# Changing a helical minibinder against a Leviviricetes coat protein

The target is a coat protein from Leviviricetes, a class of RNA bacteriophages.

Target sequence: MAYSDPQSVTIGTAQSLPRTGSGLGTGSFTKADGNVGLVVNHSKSGKGRYRRQVRVNLSKIAADPFIAGKSNGVSASVYLVIDVPSQGFTVAEQTDLLTSLTTWLTASTNANAIKFIGGES

Starting minibinder: DEPMSMKELQEWFQILDGFEKNLEKVIKSVKASLKKSSGGKAEILKMLLFIFQLFRLAAKLGKEQNEEDMKALAAAQ

A model of the two together, with the target as the first chain:
């Protein structure tokens, strides 16, 4: 499977939330073949905290590294979560919490992402 | 487990919009680096690019869903 620009990928809605006062603001989106799933989630706890998440779920069939002719189902997820009190952080500050990670990963010509993904310590 | 308000939906929309715009910037950076890279570094950057493009799409689709939710909430009030 070749990775391509996601805008060319057909995305089916895997889940739709009921139109009620709870569960609003959450979306789940799945590519037609089921191997890419995207989730955006925002929830509020009983302790007055917000949990806001963006998630990518991937699955594929991969050859077994030890047994010729055998294939295994494998999956991976990458997600970002911010967990903040309902008061005390502005929208701009919460946005900065979320974007600081992607900015950090790409700083200095992607140095941190290369170290993180490449397994350097 | 409290119901979401219009204000909270508006805030989530703004957060997703900021994330989408940040992702546009970091995607440009990764693409530029990928053009100059080879071997294992290029492989890592291709994976990073793929993941960032999916996060950008998630933010875009999430904004669209959030707008639908805000319309539904406004209609119910």

The 77-residue binder lays two helices across the target's strands and helices. On binder helix 1, Trp12 sits against target Asn41, His42 and Arg52, while Phe19 meets Val54, Leu80, Leu98 and Thr102. Helix 2 presses Leu54 and Phe55 onto the strands, and the binder's N-terminal loop runs past target Lys44.

All structures and binding effects here are computed, not measured. Each candidate makes changes to the best binder so far, called the template, and is compared with it.

## Glu2Leu, Lys41Arg, Met47Phe and Leu57Gln

Predicted binding is stronger, and this candidate becomes the template. Binder Leu2 gives up glutamate's salt bridge to target Lys44, but forms a backbone hydrogen bond with that residue and lies along Ser45 and Gly46. Binder Arg41 stays against target Ile114 and adds a hydrogen bond to the Thr109 backbone. Binder Phe47 only grazes target Ile117, and Gln57 retains leucine's contact with target Leu38. The new hydrogen bonds may help, but no change is tested alone.

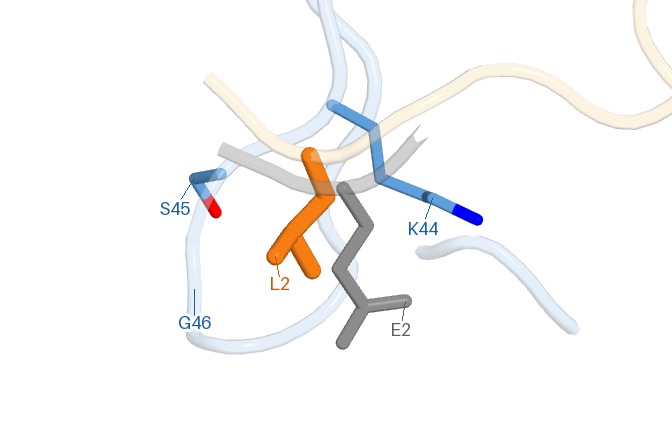
Glu2Leu beside target Lys44, Ser45 and Gly46, with the old side chain gray, the new one orange and target residues blue. Throughout, dashed lines are the polar contacts of just the one model drawn; only those that persist from model to model count as bonds in the text.

## Glu11Leu, Gly18Thr, Ser29Ala and Phe47Trp

These changes weaken predicted binding, so the template stays. Binder Leu11 still touches target Val91, Thr18 settles against target Thr95, and Trp47 reaches target Val78 and Ile117. Binder Ala29 remains peripheral. Meanwhile, binder Phe52 loses target Thr102, and Ile15 trades target Gln94 for Thr95. The added bulk may disturb neighboring packing.

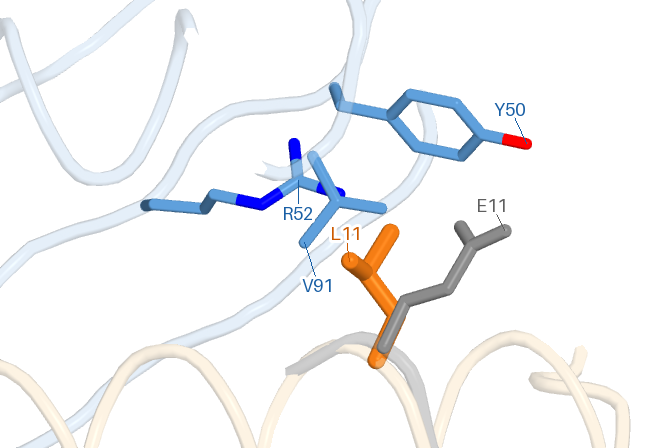
Glu11Leu with target Tyr50, Arg52 and Val91.

## Asn22Gln and Ser33Asp

Predicted binding is about the same, and the template is kept. The longer binder Gln22 still meets target Thr99 and hydrogen-bonds to Thr103, but loses the bond to Thr102. Binder Asp33 preserves serine's hydrogen bond to target Asn110 and adds contact with Thr109. The effects could be small or could cancel.

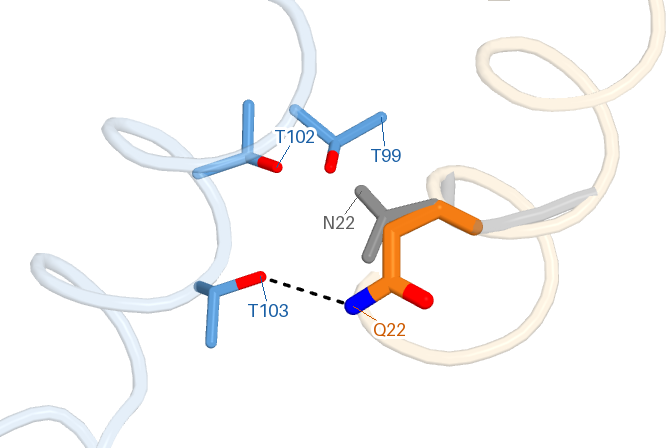
Asn22Gln with target Thr99, Thr102 and Thr103.

## Leu2Tyr and Phe47Tyr

This pair leaves predicted binding essentially level and is not adopted. Binder Tyr2 covers the same stretch as leucine, target Lys44 to Gly46, without the backbone hydrogen bond. Binder Tyr47 rests on target Pro6, whereas phenylalanine brushed Ile117. Both sites seem to have room for a polar aromatic ring.

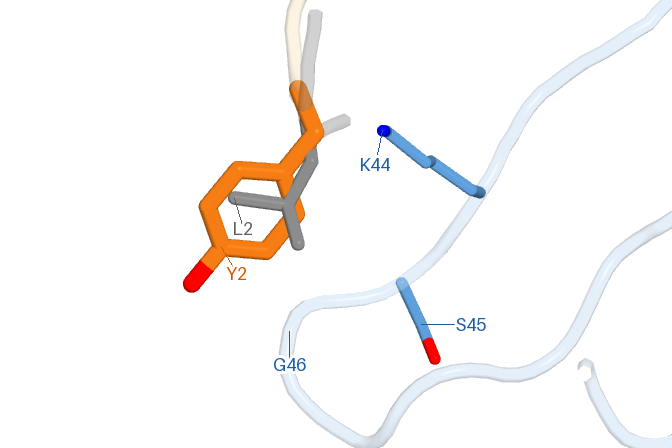
Leu2Tyr with target Lys44, Ser45 and Gly46.

## Glu8Asp and Ser33Asp

The candidate has stronger predicted binding and takes over as the template. Binder Asp8, on helix 1, keeps glutamate's salt bridge to target Lys44 and hydrogen bond to Tyr50. Binder Asp33 again engages target Thr109 and Asn110. Elsewhere, binder Met4 gains contact with target Ser43 and Lys44, and Leu48 with target Ile117.

The shorter acid at position 8 may draw the chains closer. However, Ser33Asp was previously paired with Asn22Gln, which could have masked a benefit, so the credit cannot be divided.

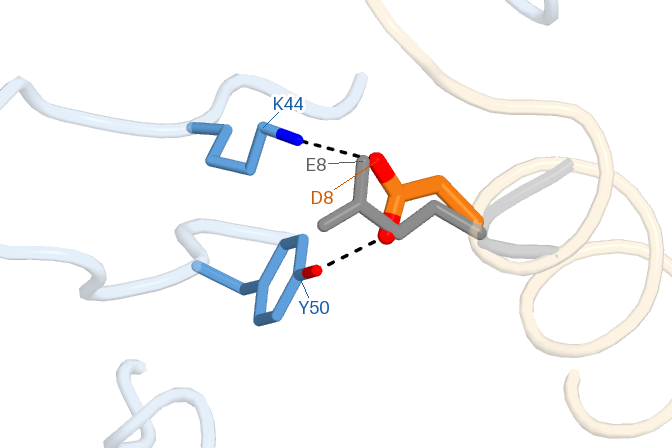
Glu8Asp with target Lys44 and Tyr50.

## Asn22Gln and Leu54Gly

Little changes in predicted binding, and the template stands. Binder Gln22 touches target Thr99 but now bonds to neither Thr102 nor Thr103. Glycine at binder position 54 removes leucine's packing on target Val36, Leu38 and Val56. Neighboring binder Phe50 picks up Val36 and Val56, which may explain why losing a hydrophobic side chain is tolerated.

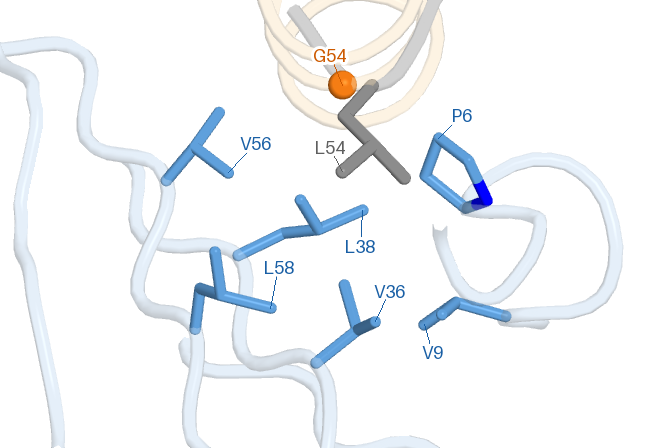
Leu54Gly with target residues including Val36, Leu38 and Val56.

## Phe55Tyr and Ala58Lys

Predicted binding is far weaker, with no reliable pose, and the pair is dropped. In the template, binder Phe55 lies across target Val54, Val56, Val78 and Leu80, while Ala58 sits against target Leu38. A hydroxyl or a long, charged side chain could be costly to bury on this hydrophobic surface, though without a pose that remains an inference.

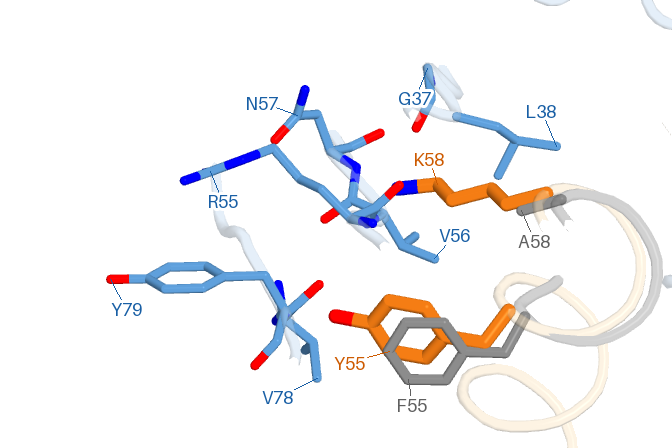
Phe55Tyr and Ala58Lys laid onto the template's pose, near target Leu38, Val56, Val78 and Tyr79.

## Leu2Glu, Val26Asp, Ser29Thr and Lys36Thr

The result is comparable predicted binding, so the template remains. Binder Glu2 keeps leucine's contacts, including the backbone bond to target Lys44, which therefore does not require leucine. Binder Asp26 turns valine's packing on target Thr106 into hydrogen bonds with Thr102 and Thr106, while binder Asn22 loses its bond to Thr102, perhaps an even exchange. Binder Thr29 reaches target Thr106, and position 36 has no steady contact either way.

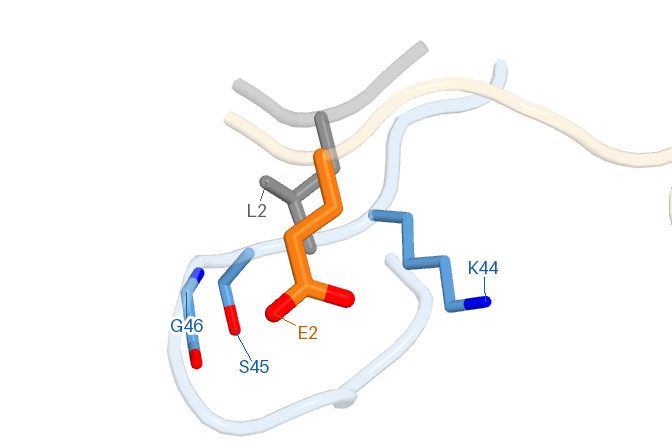
Leu2Glu with target Lys44, Ser45 and Gly46.

## Met4Phe, Asp33Tyr, Leu45Gly and Leu48Trp

Predicted binding falls sharply and no dependable pose emerges, so nothing is carried forward. In the template, binder Met4 fits against target Leu24 and His42, and Asp33 bonds to target Asn110. Binder Leu45 and Leu48 together cover target Ala113, Ile114 and Ile117. The large rings may crowd these sites, while glycine removes packing and can loosen a helix.

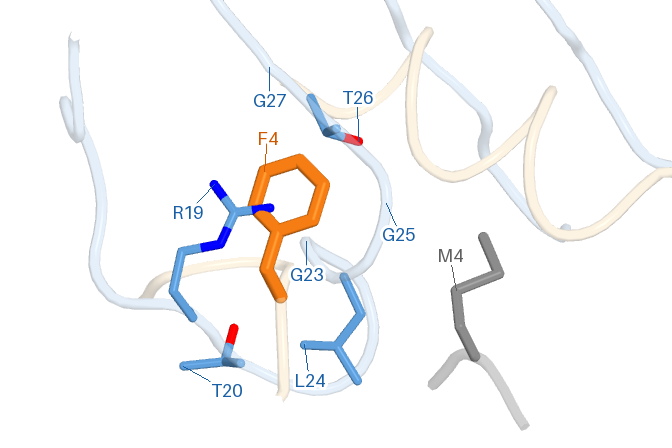
Met4Phe laid onto the template's pose, near target Arg19, Gly23, Leu24 and Gly25.

## Ser29Ile and Asn66Asp

With predicted binding roughly unchanged, the template is retained. Binder Ile29 rests on target Thr106, where serine only skimmed Asn110. Binder position 66 stays marginal, brushing target His42 instead of Gly25. Binder Trp12 and Leu16 gain target Val40, but Pro3 and Met4 lose target Gly21, so extra packing may be offset at the N-terminus.

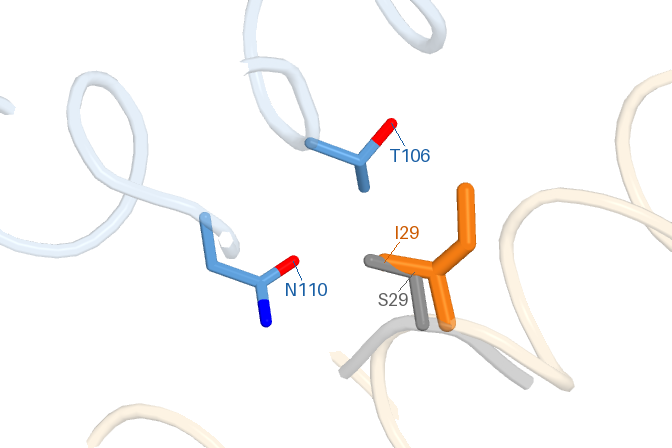
Ser29Ile with target Thr106 and Asn110.

## Met4Tyr and Phe19Ile

Much weaker predicted binding rules out this pair. Binder Tyr4 hydrogen-bonds to the backbone of target His42 but loses methionine's backbone bond to Gly21, and binder Pro3 loses its bond to target Lys44. Binder Ile19 keeps target Leu80 and Leu98 but no longer reaches Val54 or Thr102. A displaced loop, an underfilled hydrophobic site or both could account for the drop.

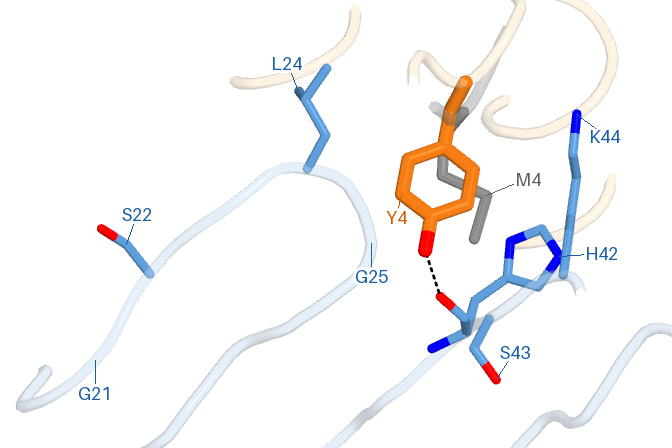
Met4Tyr with target residues including Gly21, Leu24, His42 and Lys44.

## Leu9Met, Arg41Tyr, Leu61Phe and Leu73Asn

This candidate is predicted to bind more weakly and is set aside. Binder Met9 and Asn73 both lose the contact their leucines made with target Leu24. Binder Tyr41 stays on target Ile114 but lacks arginine's bond to the Thr109 backbone. Binder Phe61 keeps target Phe29 and exchanges Ile11 for Arg19 and Gly27. Backbone bonds from the binder's N-terminal loop also disappear, leaving several plausible causes.

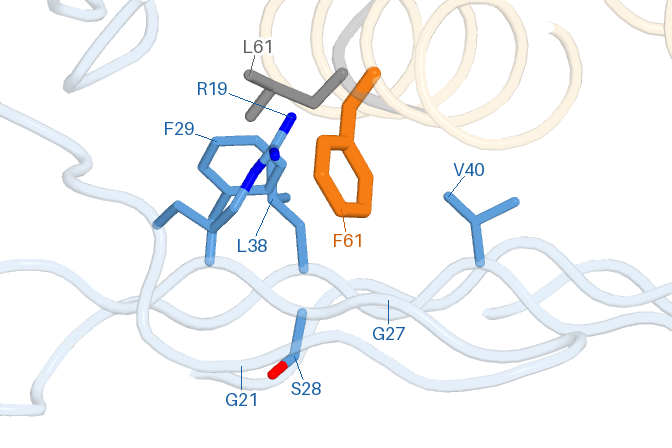
Leu61Phe with target residues including Arg19, Gly27 and Phe29.

## Val26Ile and Gly62Arg

Predicted binding weakens, and the template holds. Binder Ile26 adds target Thr102 to valine's contact with Thr106. Where binder Gly62 hardly touched the target, arginine meets Gly25, Thr26 and Val40 and bonds to the Thr26 backbone. Yet binder Pro3 loses its bond to target Lys44, and Met4 slips off target Ser43 and Lys44. Filling the space may shift the binder at the expense of its loop.

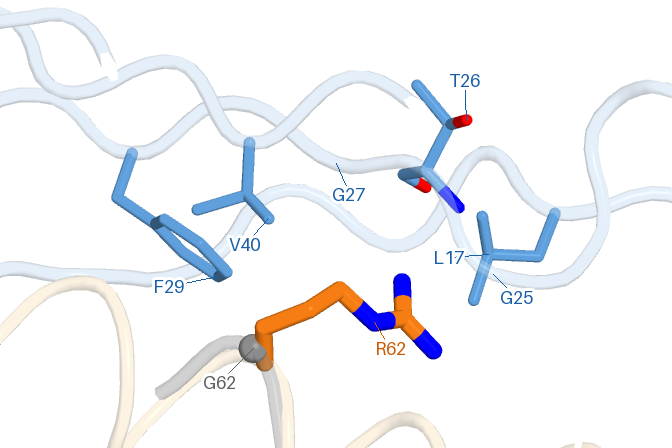
Gly62Arg with target residues including Gly25, Thr26, Phe29 and Val40.

## Phe19Met, Phe55His, Asn66Lys and Asp69Asn

A large loss of predicted binding, with no trustworthy pose, excludes these changes. Both binder phenylalanines that cover target Val54 and Leu80 are replaced, one by a flexible chain and one by a smaller polar ring. Binder Asn69 lacks the charge for aspartate's salt bridge to target Arg19, while position 66 had little contact to lose. Disrupted hydrophobic packing is a plausible cause, but is not isolated.

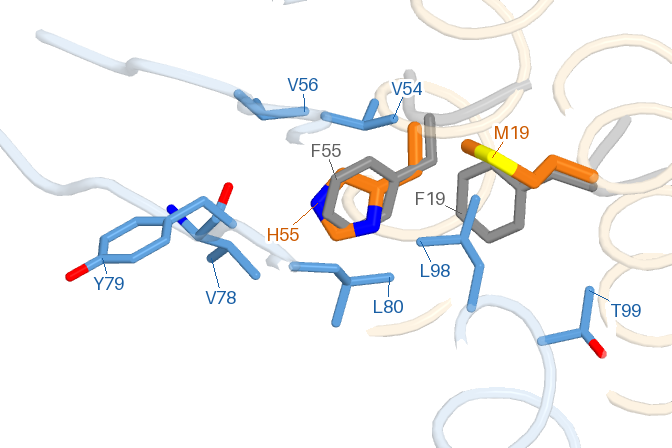
Phe19Met and Phe55His laid onto the template's pose, near target Val54, Val56, Leu80 and Leu98.

## Asp8Gly, Ser29Arg, Ile44Val and Ala58Phe

Here predicted binding is far weaker, and the template is unchanged. Binder Gly8 forms a backbone bond to target Arg52 but forfeits aspartate's links to Lys44 and Tyr50. Binder Arg29 bonds to target Thr106, and Val44 keeps target Ile114 and Ile117. Binder Phe58 extends beyond target Leu38 to Val40 and Val54, while the N-terminal loop loses backbone bonds. The missing acid or a ring wedged against the strands may outweigh the new contacts.

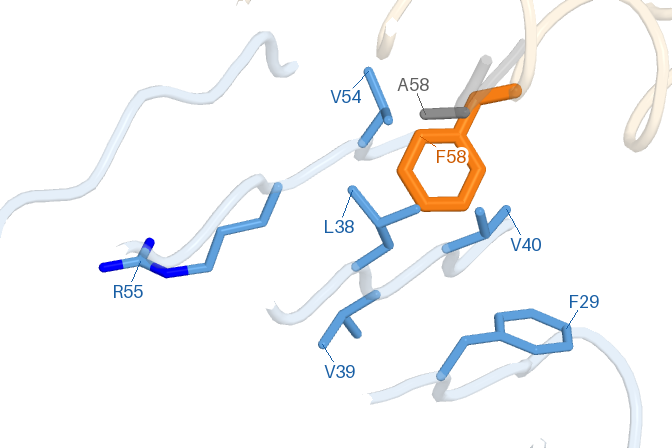
Ala58Phe with target residues including Leu38, Val40 and Val54.

## Phe19Gln and Ala58Phe

The pair weakens predicted binding greatly, yields no credible pose and is discarded. Binder Gln19 would put a polar amide where phenylalanine covered target Val54, Leu80 and Leu98. Binder Phe58 again places a ring where alanine sufficed against target Leu38. Either could be responsible.

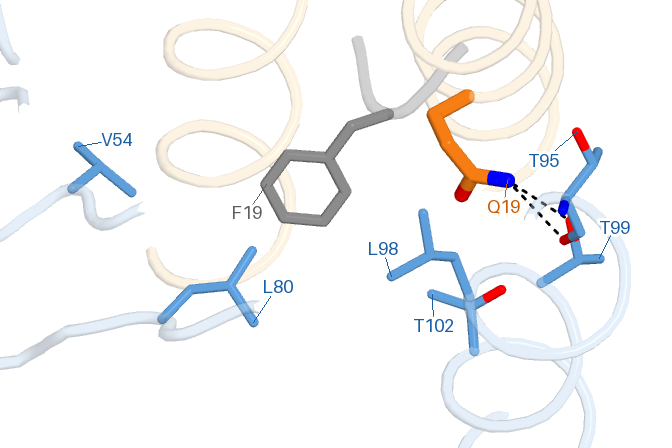
Phe19Gln with target residues including Val54, Leu80, Leu98 and Thr102.

## The resulting design

The best design carries Glu2Leu, Glu8Asp, Ser33Asp, Lys41Arg, Met47Phe and Leu57Gln. Its predicted binding is stronger than the starting binder's, and its interface is modelled with confidence.

Final sequence: DLPMSMKDLQEWFQILDGFEKNLEKVIKSVKADLKKSSGGRAEILKFLLFIFQLFRQAAKLGKEQNEEDMKALAAAQ

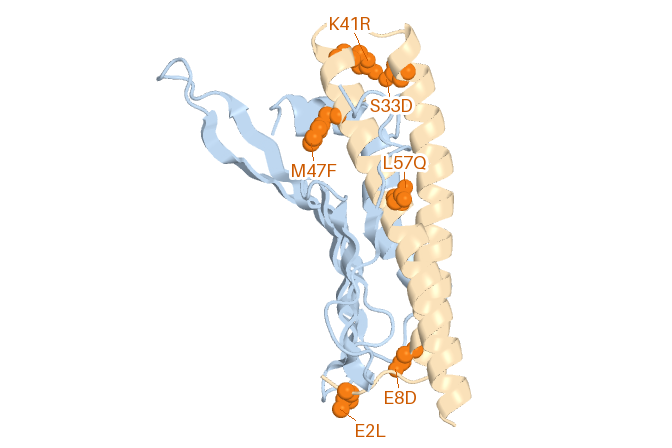
The final complex, with the target pale blue, the binder pale orange and side chains that differ from the start as orange spheres.

## What this target wants from a binder

The predictions favor phenylalanines at binder positions 19 and 55, covering the hydrophobic surface around target Val54 and Leu80, with a small alanine at 58 and methionine at 4. Every candidate replacing any of these has much weaker predicted binding, although always alongside other changes. Binder Trp12 (never varied), Leu45 and Leu48 extend the packing, and Leu9 and Leu73 cover target Leu24.

Around this core, the favored design pairs binder Asp8 with target Lys44 and Tyr50, Asp33 with target Asn110, Arg41 with the target Thr109 backbone, and Asp69 with target Arg19. Binder positions 2, 22 and 54 tolerate the alternatives tried.

The predictions argue against polar or smaller replacements for the central phenylalanines, bulk at binder positions 4 and 58, and new contacts that come at the cost of the N-terminal loop's hold on target Gly21 and Lys44.